Side-chain chemistry at an antibody interface with a Streptomyces acyl carrier protein

A surface that mixes hydrophobic and charged side chains poses a double problem: a binder must cover the former without burying the latter unpartnered. The largely helical site examined here, on an acyl carrier protein from Streptomyces, was such a surface, and the binder was an antibody Fv. All structures and effects were computed, and none was measured by experiment.

Target sequence: MTSRDEVFDVLVQNLMQVNPALSPQDINGERSLVADLGLDSFARVELLVLAEETLGLARHVDPRSFIGARTLDDLVEQLMATELPTPVQR

Starting design: VH: QVQLVQSGAEVRKPGASTKVSCKASGYTFTSSFIHWVRQAPGQGLEWMGIIFISRGRTTYAQKLQGRVTMTRDTSTSTVYMELSSLRSEDTAVYYCARAEIYEESYQLLPAYWGQGTLVTVSS VL: QSVLTQPSSVSGTPGQRVTISCSGSSSNIGSYDVNWYQQLPGTAPKLLIYGNNKRPSGVPDRFSGSKSGTSASLAISGLQSEDEADYYCAALGESPTTAVFGGGTKLTVL

Predicted complex (target, then binder):
């Protein structure tokens, strides 16, 4: 039962971990992952891994959809639609 | 071409530590994930852990928690694996291996392997 | 004990087709793609198959992989003496940051 705002906040925190040059004012949902946020394909995979761990999603994110997303809002939508196949440990 | 060149063979006594290096070349080092995998004589491959090079984030095999530390030095493009409180059953060839991202599969599994480093633990 | 189960050995004669199985669970093979590695005696493992069934450049097309449910299979057609090696399957484990290996299969070419 993870809200959109919670997903967005997790992504913002994980983004600053993946690209430490970013600050909160650099980040909003309309930012291009590559052009604005500076994420190469490896950084996007790291972001996916961190997001799955932090959110405890019920199914694995489809990595092709996640890596192919263009903006931060696109990633939020992908995460909201996705469940991890490995249950969150209690 | 991706290359992973590991440090030379070592002999250690039980209770000591070993630190194996893995120098990378042929790609952007900070855009990589490095596994460590070991293989005892006559045995199969045992996954030890993974390090995300950009920030040094690590995940270790549960069996090795508390004894293994993986680090990196981005200025020398080198990854390190340190194993402490050595036992005779830690005698193995230790491999570093770079994960690769394929367009058809993003899986973070080993793709390019170092040559291996024999660590012998004997009294 | 390995998380993924492989037969300890398989044998065949030159020209034969052999298969090596890899059995896992919903938390590894059921959720993630499978890689296969070839390890020739005295050498480092080499990536043979990625993404269940894809061959990296330089791997002959007589090597093929497949996956169904929680099991994977490596097939080697046109068996050659140089194929004598140990073969390992691998997948991600209970999380995307953990990897698990099969116990390995020794292929003997008779």
């Amino acid at each position: 039962m993870t809200s959109r705002d919670e997903v967005f906040d997790v992504l913002v925190q994980n983004l600053m971990q993946v690209n430490p040059a970013l600050s909160p004012q650099d980040i909003n949902g309309e930012r291009s992952l590559v052009a604005d946020l500076g994420l190469d394909s490896f950084a996007r995979v790291e972001l996916l891994v961190l997001a799955e761990e932090t959110l405890g999603l019920a199914r694995h994110v489809d990595p092709r959809s996640f890596i192919g997303a263009r903006t931060l809002d696109d990633l939020v939508e992908q995460l909201m639609a996705t469940e991890l196949p490995t249950p969150v440990q209690r | 071409q991706v290359q992973l060149v590991q440090s030379g063979a070592e002999v250690r006594k039980p209770g000591a530590s070993t630190k194996v290096s893995c120098k990378a070349s042929g790609y952007t080092f900070t855009s990589s994930f490095i596994h460590w995998v070991r293989q005892a004589p006559g045995q199969g491959l045992e996954w030890m852990g993974i390090i995300f090079i950009s920030r040094g984030r690590t995940t270790y095999a549960q069996k090795l928690q508390g004894r293994v530390t993986m680090t990196r030095d981005t200025s020398t493009s080198t990854v390190y694996m340190e194993l402490s409180s050595l036992r005779s059953e830690d005698t193995a060839v230790y491999y570093c291996a770079r994960a690769e991202i394929y367009e058809e599969s993003y899986q973070l599994l080993p793709a390019y392997w170092g040559q291996g480093t024999l660590v012998t633990v004997s009294s | 004990q390995s998380v993924l189960t492989q037969p300890s050995s398989v044998s065949g004669t030159p020209g034969q087709r052999v298969t090596i199985s890899c059995s896992g669970s919903s938390s590894n093979i059921g959720s993630y793609d499978v890689n296969w590695y070839q390890q020739l005696p005295g050498t480092a493992p080499k990536l043979l198959i990625y993404g269940n069934n894809k061959r990296p450049s330089g791997v002959p097309d007589r090597f093929s992989g497949s996956k169904s449910g929680t099991s994977a299979s490596l097939a080697i057609s046109g068996l050659q003496s140089e194929d004598e090696a140990d073969y390992y399957c691998a997948a991600l484990g209970e999380s995307p940051t953990t990897a698990v290996f099969g116990g390995g299969t020794k292929l003997t070419v008779l």

Numbering is sequential along each chain. Binder residues are marked HC (heavy chain) or LC (light chain), and unmarked residues belong to the target. Each variant was made from, and compared with, the running best, initially the starting design.

The first variant changed HC phenylalanine 52 to asparagine in CDR-H2, where the ring had packed against Glu46 and Val49. The substitution was predicted to be neutral for binding. The asparagine hydrogen-bonded to Glu46, while HC Ser54 ceased to do so, and the gains and losses presumably balanced. It was not kept.

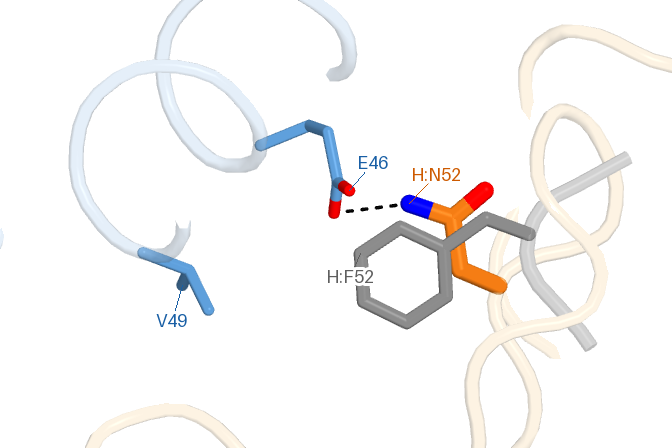
HC phenylalanine 52 to asparagine beside Glu46 and Val49, with the old side chain gray, the new one orange and target residues blue. In every panel, a dashed line is a polar contact in that particular model; the text counts only contacts that most of the models share.

The substitution of HC phenylalanine 33 to asparagine replaced a CDR-H1 ring that lay against Phe42, Val45 and Glu46. Predicted affinity fell sharply, and the complex could not be modelled with confidence. A small amide probably could not cover the hydrophobic surface of Phe42 and Val45, and the phenylalanine stayed.

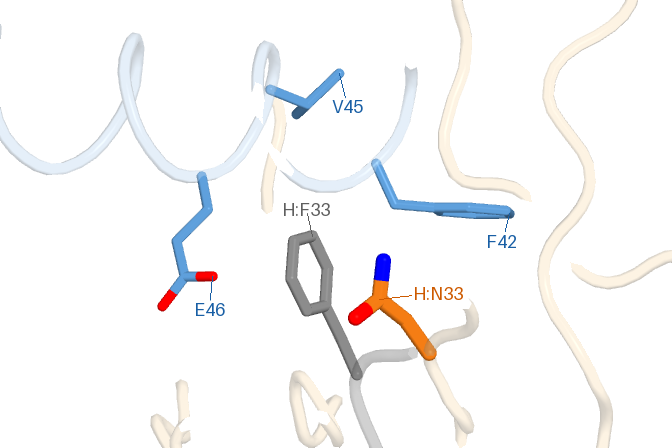
HC phenylalanine 33 to asparagine, with Phe42, Val45 and Glu46.

In CDR-L3, LC threonine 97 to arginine altered a residue resting on Val49. This variant was predicted to preserve affinity. Arginine still packed on Val49, presumably through its aliphatic stem, but its charge found no partner, and HC Ser54 lost its bond to Glu46. The running best was unchanged.

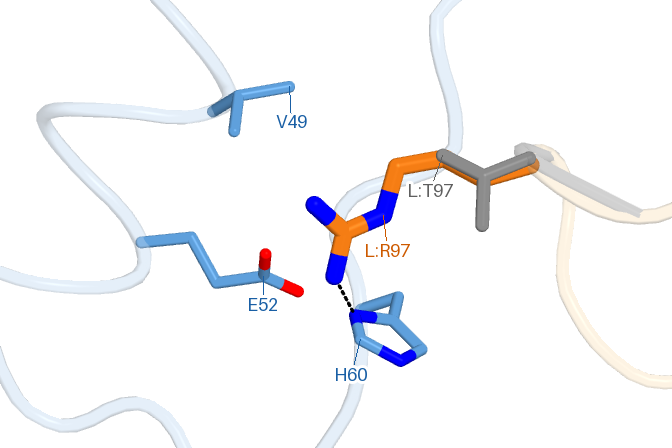
LC threonine 97 to arginine near Val49, Glu52 and His60, with the old binder laid onto the new pose.

HC serine 31 to asparagine, in CDR-H1, was combined with LC threonine 97 to glutamine; the old residues touched Phe42 and Val49, respectively. In the model, the interface stayed about as strong. Both contacts survived, and hydrogen bonds appeared from HC Asn31 to Asp40 and from HC Tyr106 to Arg44. Such bonds may barely repay the loss of bonds to water, and neither substitution was kept.

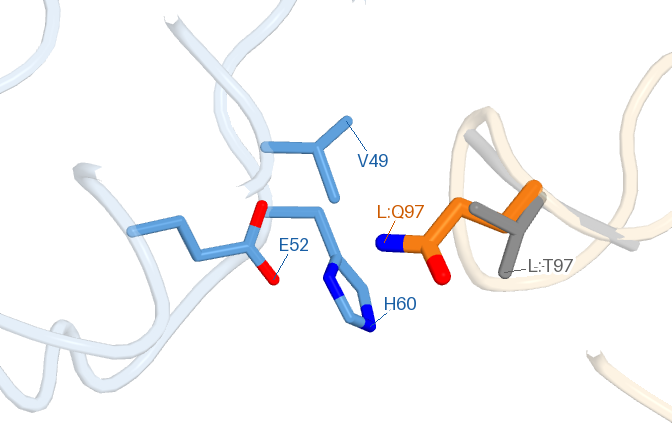
LC threonine 97 to glutamine near Val49, Glu52 and His60, with the old binder laid onto the new pose.

LC glutamate 94 to leucine changed a CDR-L3 residue that had no stable contact with the target. It was judged computationally to be neutral for binding. The leucine formed a backbone hydrogen bond to His60, which LC Pro96 now also touched, while HC Phe33 lost contact with Glu46. The new contacts apparently brought little net gain, and the glutamate stayed.

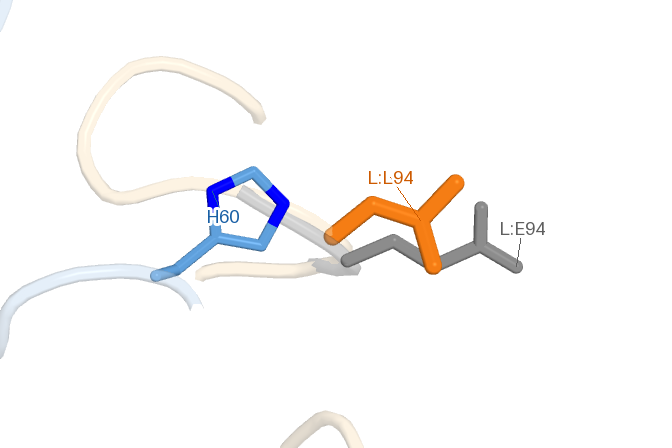
LC glutamate 94 to leucine beside His60, with the old binder laid onto the new pose.

Another variant paired HC serine 31 to tyrosine with HC serine 105 to arginine. The former serine packed on Phe42, and the latter, in CDR-H3, grazed Arg64. Predicted affinity fell, and no reliable pose emerged. Crowding near Phe42 or repulsion from Arg64 could have been responsible, and the pair was discarded.

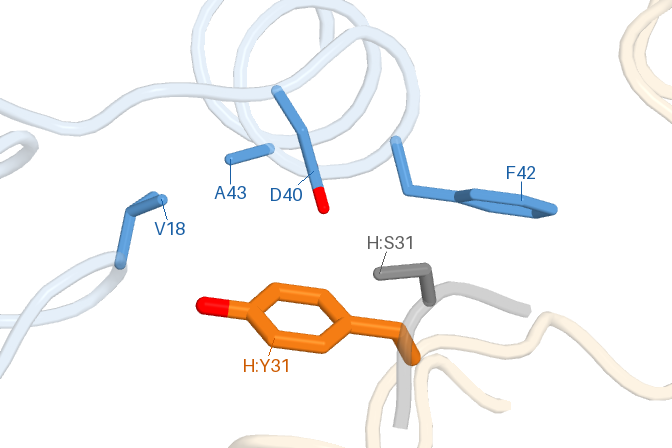
HC serine 31 to tyrosine, with Val18, Asp40, Phe42 and Ala43.

HC serine 32 to phenylalanine and HC alanine 99 to proline together replaced small residues that only brushed Phe42. The pair was predicted to reduce affinity, and the placement of the binder became uncertain. Either the added bulk or the constrained proline backbone may have distorted the loops around Phe42. Neither was retained.

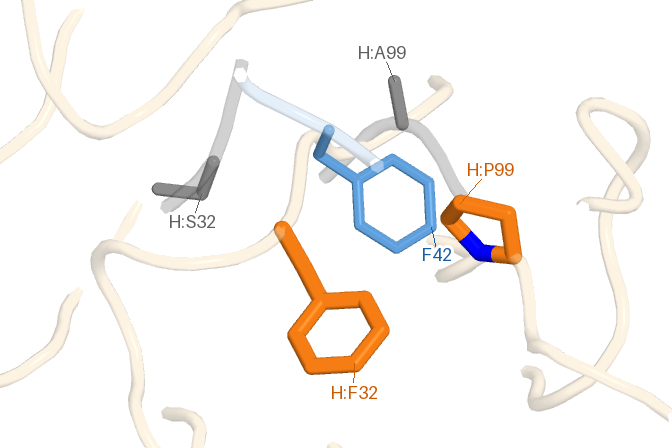
HC serine 32 to phenylalanine and HC alanine 99 to proline, with Phe42.

LC glutamate 94 to serine was tried with LC threonine 97 to isoleucine. The glutamate had lacked a lasting partner, and the threonine lay on Val49. According to the model, the interface strengthened, and this variant became the running best. LC Ser94 made a backbone hydrogen bond to His60, and LC Ile97 packed on Val49. Among the heavy-chain shifts, HC Phe52 gained contact with Val45 as HC Ile101 lost it. Leucine had made the same backbone bond without benefit, so a better hydrophobic match to Val49 was a plausible explanation, although neither substitution was tested alone.

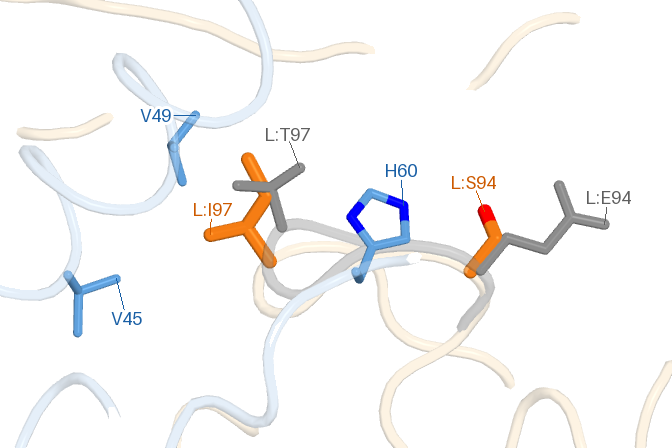
LC threonine 97 to isoleucine and LC glutamate 94 to serine near Val45, Val49 and His60, with the old binder laid onto the new pose.

HC phenylalanine 33 to tyrosine was then combined with HC phenylalanine 52 to asparagine. In the running best, the former ring touched Phe42 and Val45, and the latter Val45 and Glu46. The pair was predicted to be beneficial for binding and was carried forward. HC Tyr33 stayed on Phe42 and hydrogen-bonded to the side chain and backbone of Glu46. HC Asn52 also bonded to Glu46, and HC Arg57 gained a salt bridge to it, although HC Ser54 lost its bond there and HC Ser31 its bond to Asp40. The carboxylate was probably better satisfied overall. The asparagine alone had been neutral in the starting design, which suggested a role for the tyrosine or for the combination.

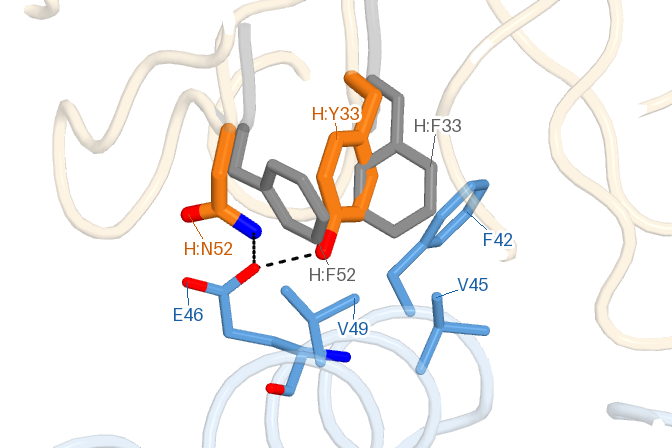
HC phenylalanine 33 to tyrosine and HC phenylalanine 52 to asparagine, with Phe42, Val45, Glu46 and Val49.

In CDR-H2, HC arginine 55 to lysine was paired with HC arginine 57 to isoleucine. Both arginines formed salt bridges with Glu46, and HC Arg55 also bonded to the backbone of Gln17. Computed affinity fell steeply, with no dependable model of the complex. Isoleucine cannot pair with a carboxylate and lysine offers fewer hydrogen-bond donors than arginine, so the network around Glu46 had probably failed. Both arginines were retained.

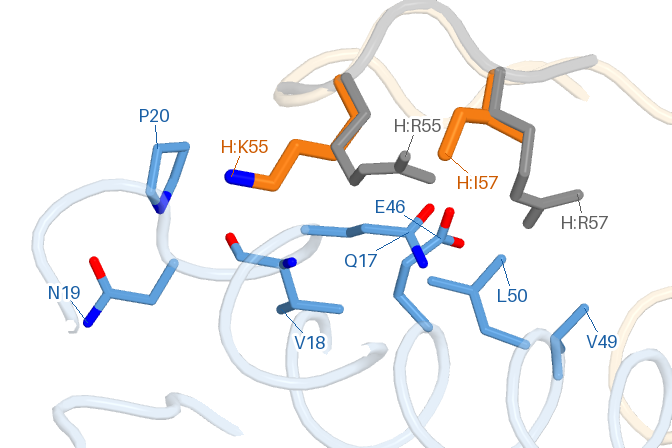
HC arginine 55 to lysine and HC arginine 57 to isoleucine near Gln17, Glu46 and Leu50, with the variant laid onto the earlier design's pose.

HC tyrosine 106 to tryptophan accompanied LC serine 94 to valine. The CDR-H3 tyrosine packed on Val45, Pro63 and Ile67, and the serine made a backbone bond to His60. The variant was predicted to reduce affinity greatly and was set aside. Valine kept the backbone bond, while tryptophan touched Val45, Phe66 and Ile67 but no longer Pro63. The larger ring may have fitted poorly, though a cost from the branched valine could not be excluded.

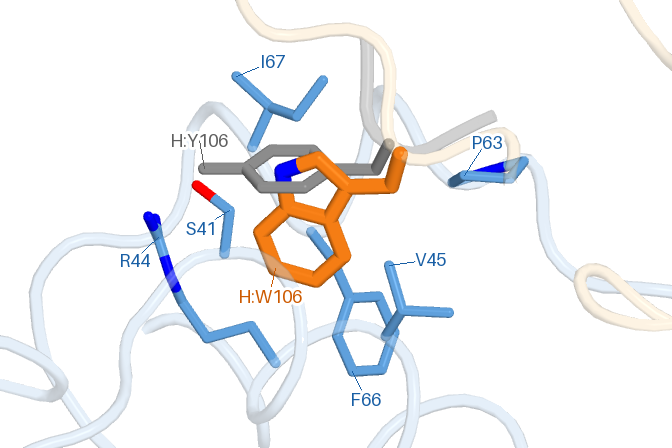
HC tyrosine 106 to tryptophan, with Arg44, Val45, Pro63, Phe66 and Ile67.

HC arginine 55 to lysine was also examined alone, at the position that linked Gln17 and Glu46. The modelled interface weakened, and the arginine stayed. Lysine kept the bond to the Gln17 backbone and touched Val18, but lost the salt bridge to Glu46. The broad guanidinium group thus seemed able to span partners that an amine could not. The steeper loss in the double variant suggested that HC Arg57 mattered too.

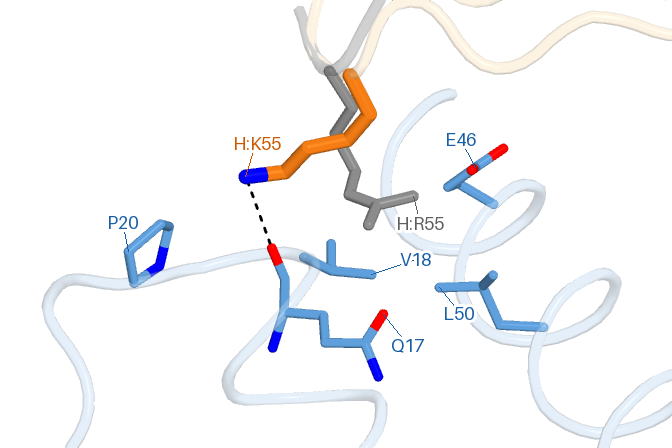
HC arginine 55 to lysine, with Gln17, Val18 and Glu46.

HC alanine 99 to glycine removed a methyl group at the base of CDR-H3, from a residue that scarcely reached Phe42. The substitution was predicted to be beneficial for binding and joined the running best. Glycine remained just as marginal, while HC Tyr106 lost contact with Ile67 and HC Leu108 with Val45. The contacts did not explain the gain, though extra backbone freedom may have let the loop settle.

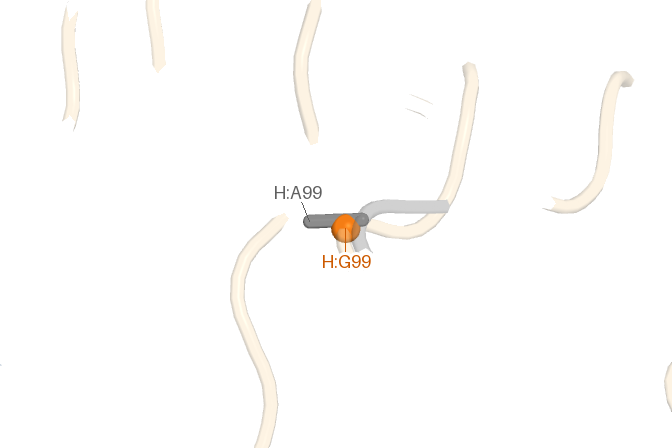
HC alanine 99 to glycine, with no target residue close enough to be drawn.

HC serine 105 to proline was combined with HC tyrosine 106 to arginine. The serine skimmed Pro63, Arg64 and Ile67, whereas the tyrosine now hydrogen-bonded to Arg44 and packed against it, Val45, Pro63 and Phe66. Predicted affinity dropped markedly, and no trustworthy pose was found. Replacing the ring with a positive charge near Arg44 was one likely cause, and a stiffened loop another. The pair was dropped.

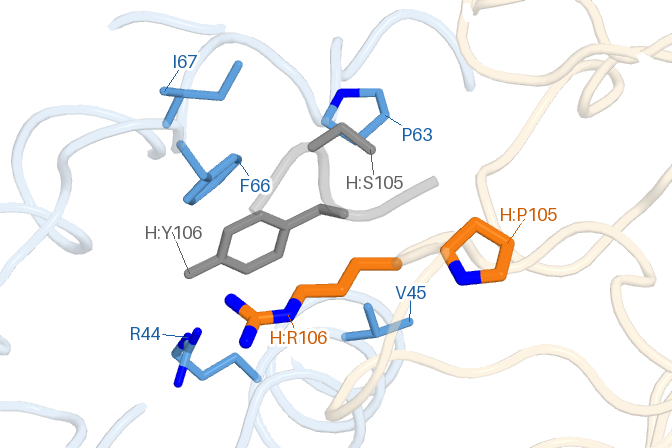
HC tyrosine 106 to arginine and HC serine 105 to proline near Arg44, Val45, Pro63 and Phe66, with the variant laid onto the earlier design's pose.

HC glutamate 100 to tryptophan replaced a CDR-H3 residue at the very margin of Phe42. It was predicted to reduce affinity severely and was not adopted. The indole found no consistent contact, and the neighbouring HC Ile101 lost its packing on Val45, suggesting that the bulk had disturbed the loop.

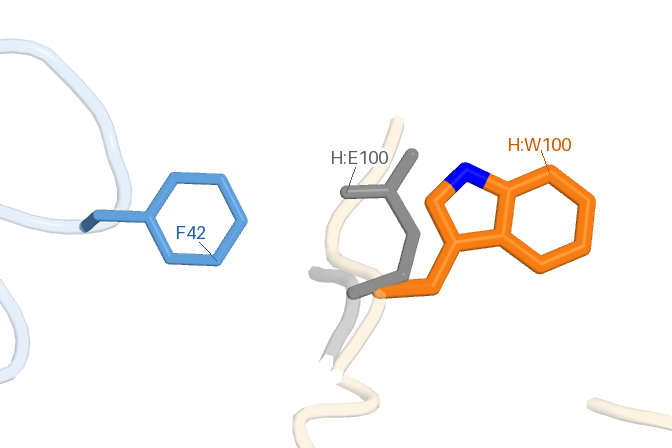
HC glutamate 100 to tryptophan, with Phe42.

LC leucine 92 to phenylalanine enlarged a CDR-L3 residue that lightly touched Pro63. The model indicated a much weaker interface, and the leucine stayed. The ring made no stable target contact, and the pose shifted. HC Tyr106 gained Ile67, but packing was lost between it and Arg44, between HC Tyr33 and Glu46, and between HC Ile101 and Val45. The substitution probably acted indirectly, by displacing nearby loops.

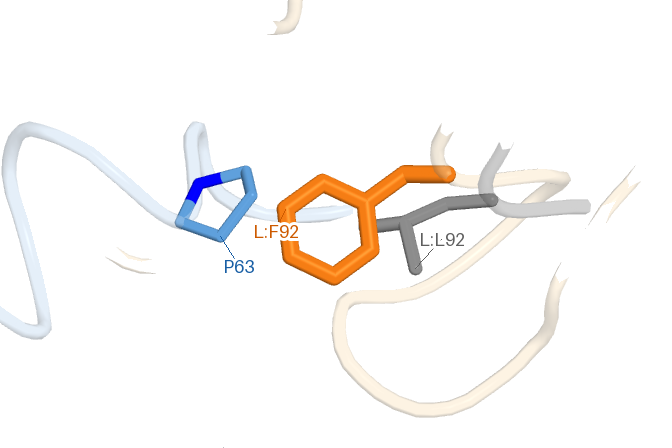
LC leucine 92 to phenylalanine, with Pro63.

HC isoleucine 101 to tryptophan altered a CDR-H3 residue seated against Ser41, Phe42 and Val45. It was predicted to be strongly detrimental to binding and was rejected. Tryptophan kept those contacts and hydrogen-bonded to Ser41, but the pose moved. HC Tyr33 lost Val45 and its bond to the Glu46 backbone, and HC Asn52 no longer packed on Glu46. The larger side chain seemingly gained its bond at the expense of the surrounding fit.

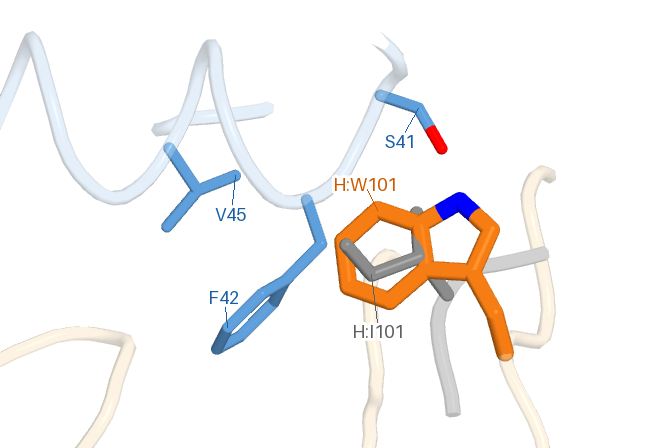
HC isoleucine 101 to tryptophan, with Ser41, Phe42 and Val45.

The best design overall therefore carried HC Tyr33, HC Asn52, HC Gly99, LC Ser94 and LC Ile97. It was predicted to bind far better than the starting design, with moderate confidence in the modelled interface.

Final design: VH: QVQLVQSGAEVRKPGASTKVSCKASGYTFTSSYIHWVRQAPGQGLEWMGIINISRGRTTYAQKLQGRVTMTRDTSTSTVYMELSSLRSEDTAVYYCARGEIYEESYQLLPAYWGQGTLVTVSS VL: QSVLTQPSSVSGTPGQRVTISCSGSSSNIGSYDVNWYQQLPGTAPKLLIYGNNKRPSGVPDRFSGSKSGTSASLAISGLQSEDEADYYCAALGSSPITAVFGGGTKLTVL

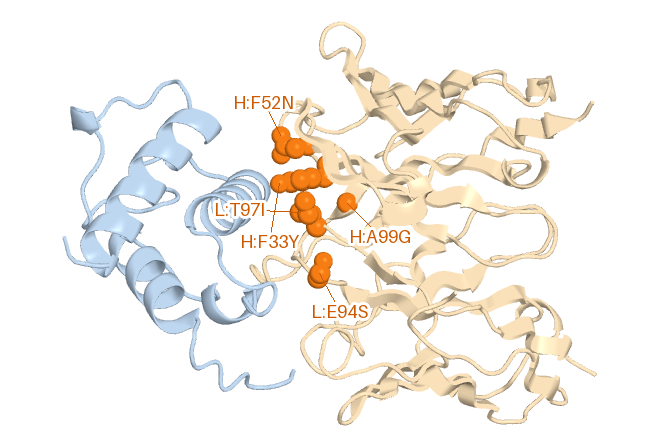
The whole final complex, with the target pale blue, the binder pale orange and the side chains that differ from the start as orange spheres.

Taken together, the predictions favored a binder that surrounded Glu46 with hydrogen-bond donors and positive charge, supplied by HC Tyr33, HC Asn52, HC Arg55 and HC Arg57. Beside this network, they favored fitted hydrophobic cover: an aromatic ring at HC 33 and isoleucine at HC 101 over Phe42 and Val45, and tyrosine at HC 106 against Arg44, Val45, Pro63 and Phe66. Isoleucine at LC 97 suited Val49, although that position tolerated polar residues, and glycine was preferred at HC 99. The predictions argued against a small polar residue at HC 33, lysine at HC 55, and larger aromatic rings at HC 100, HC 101 or LC 92. Less certainly, since these were changed only in pairs, they also discouraged replacing HC Arg57 or HC Tyr106 and placing proline in CDR-H3.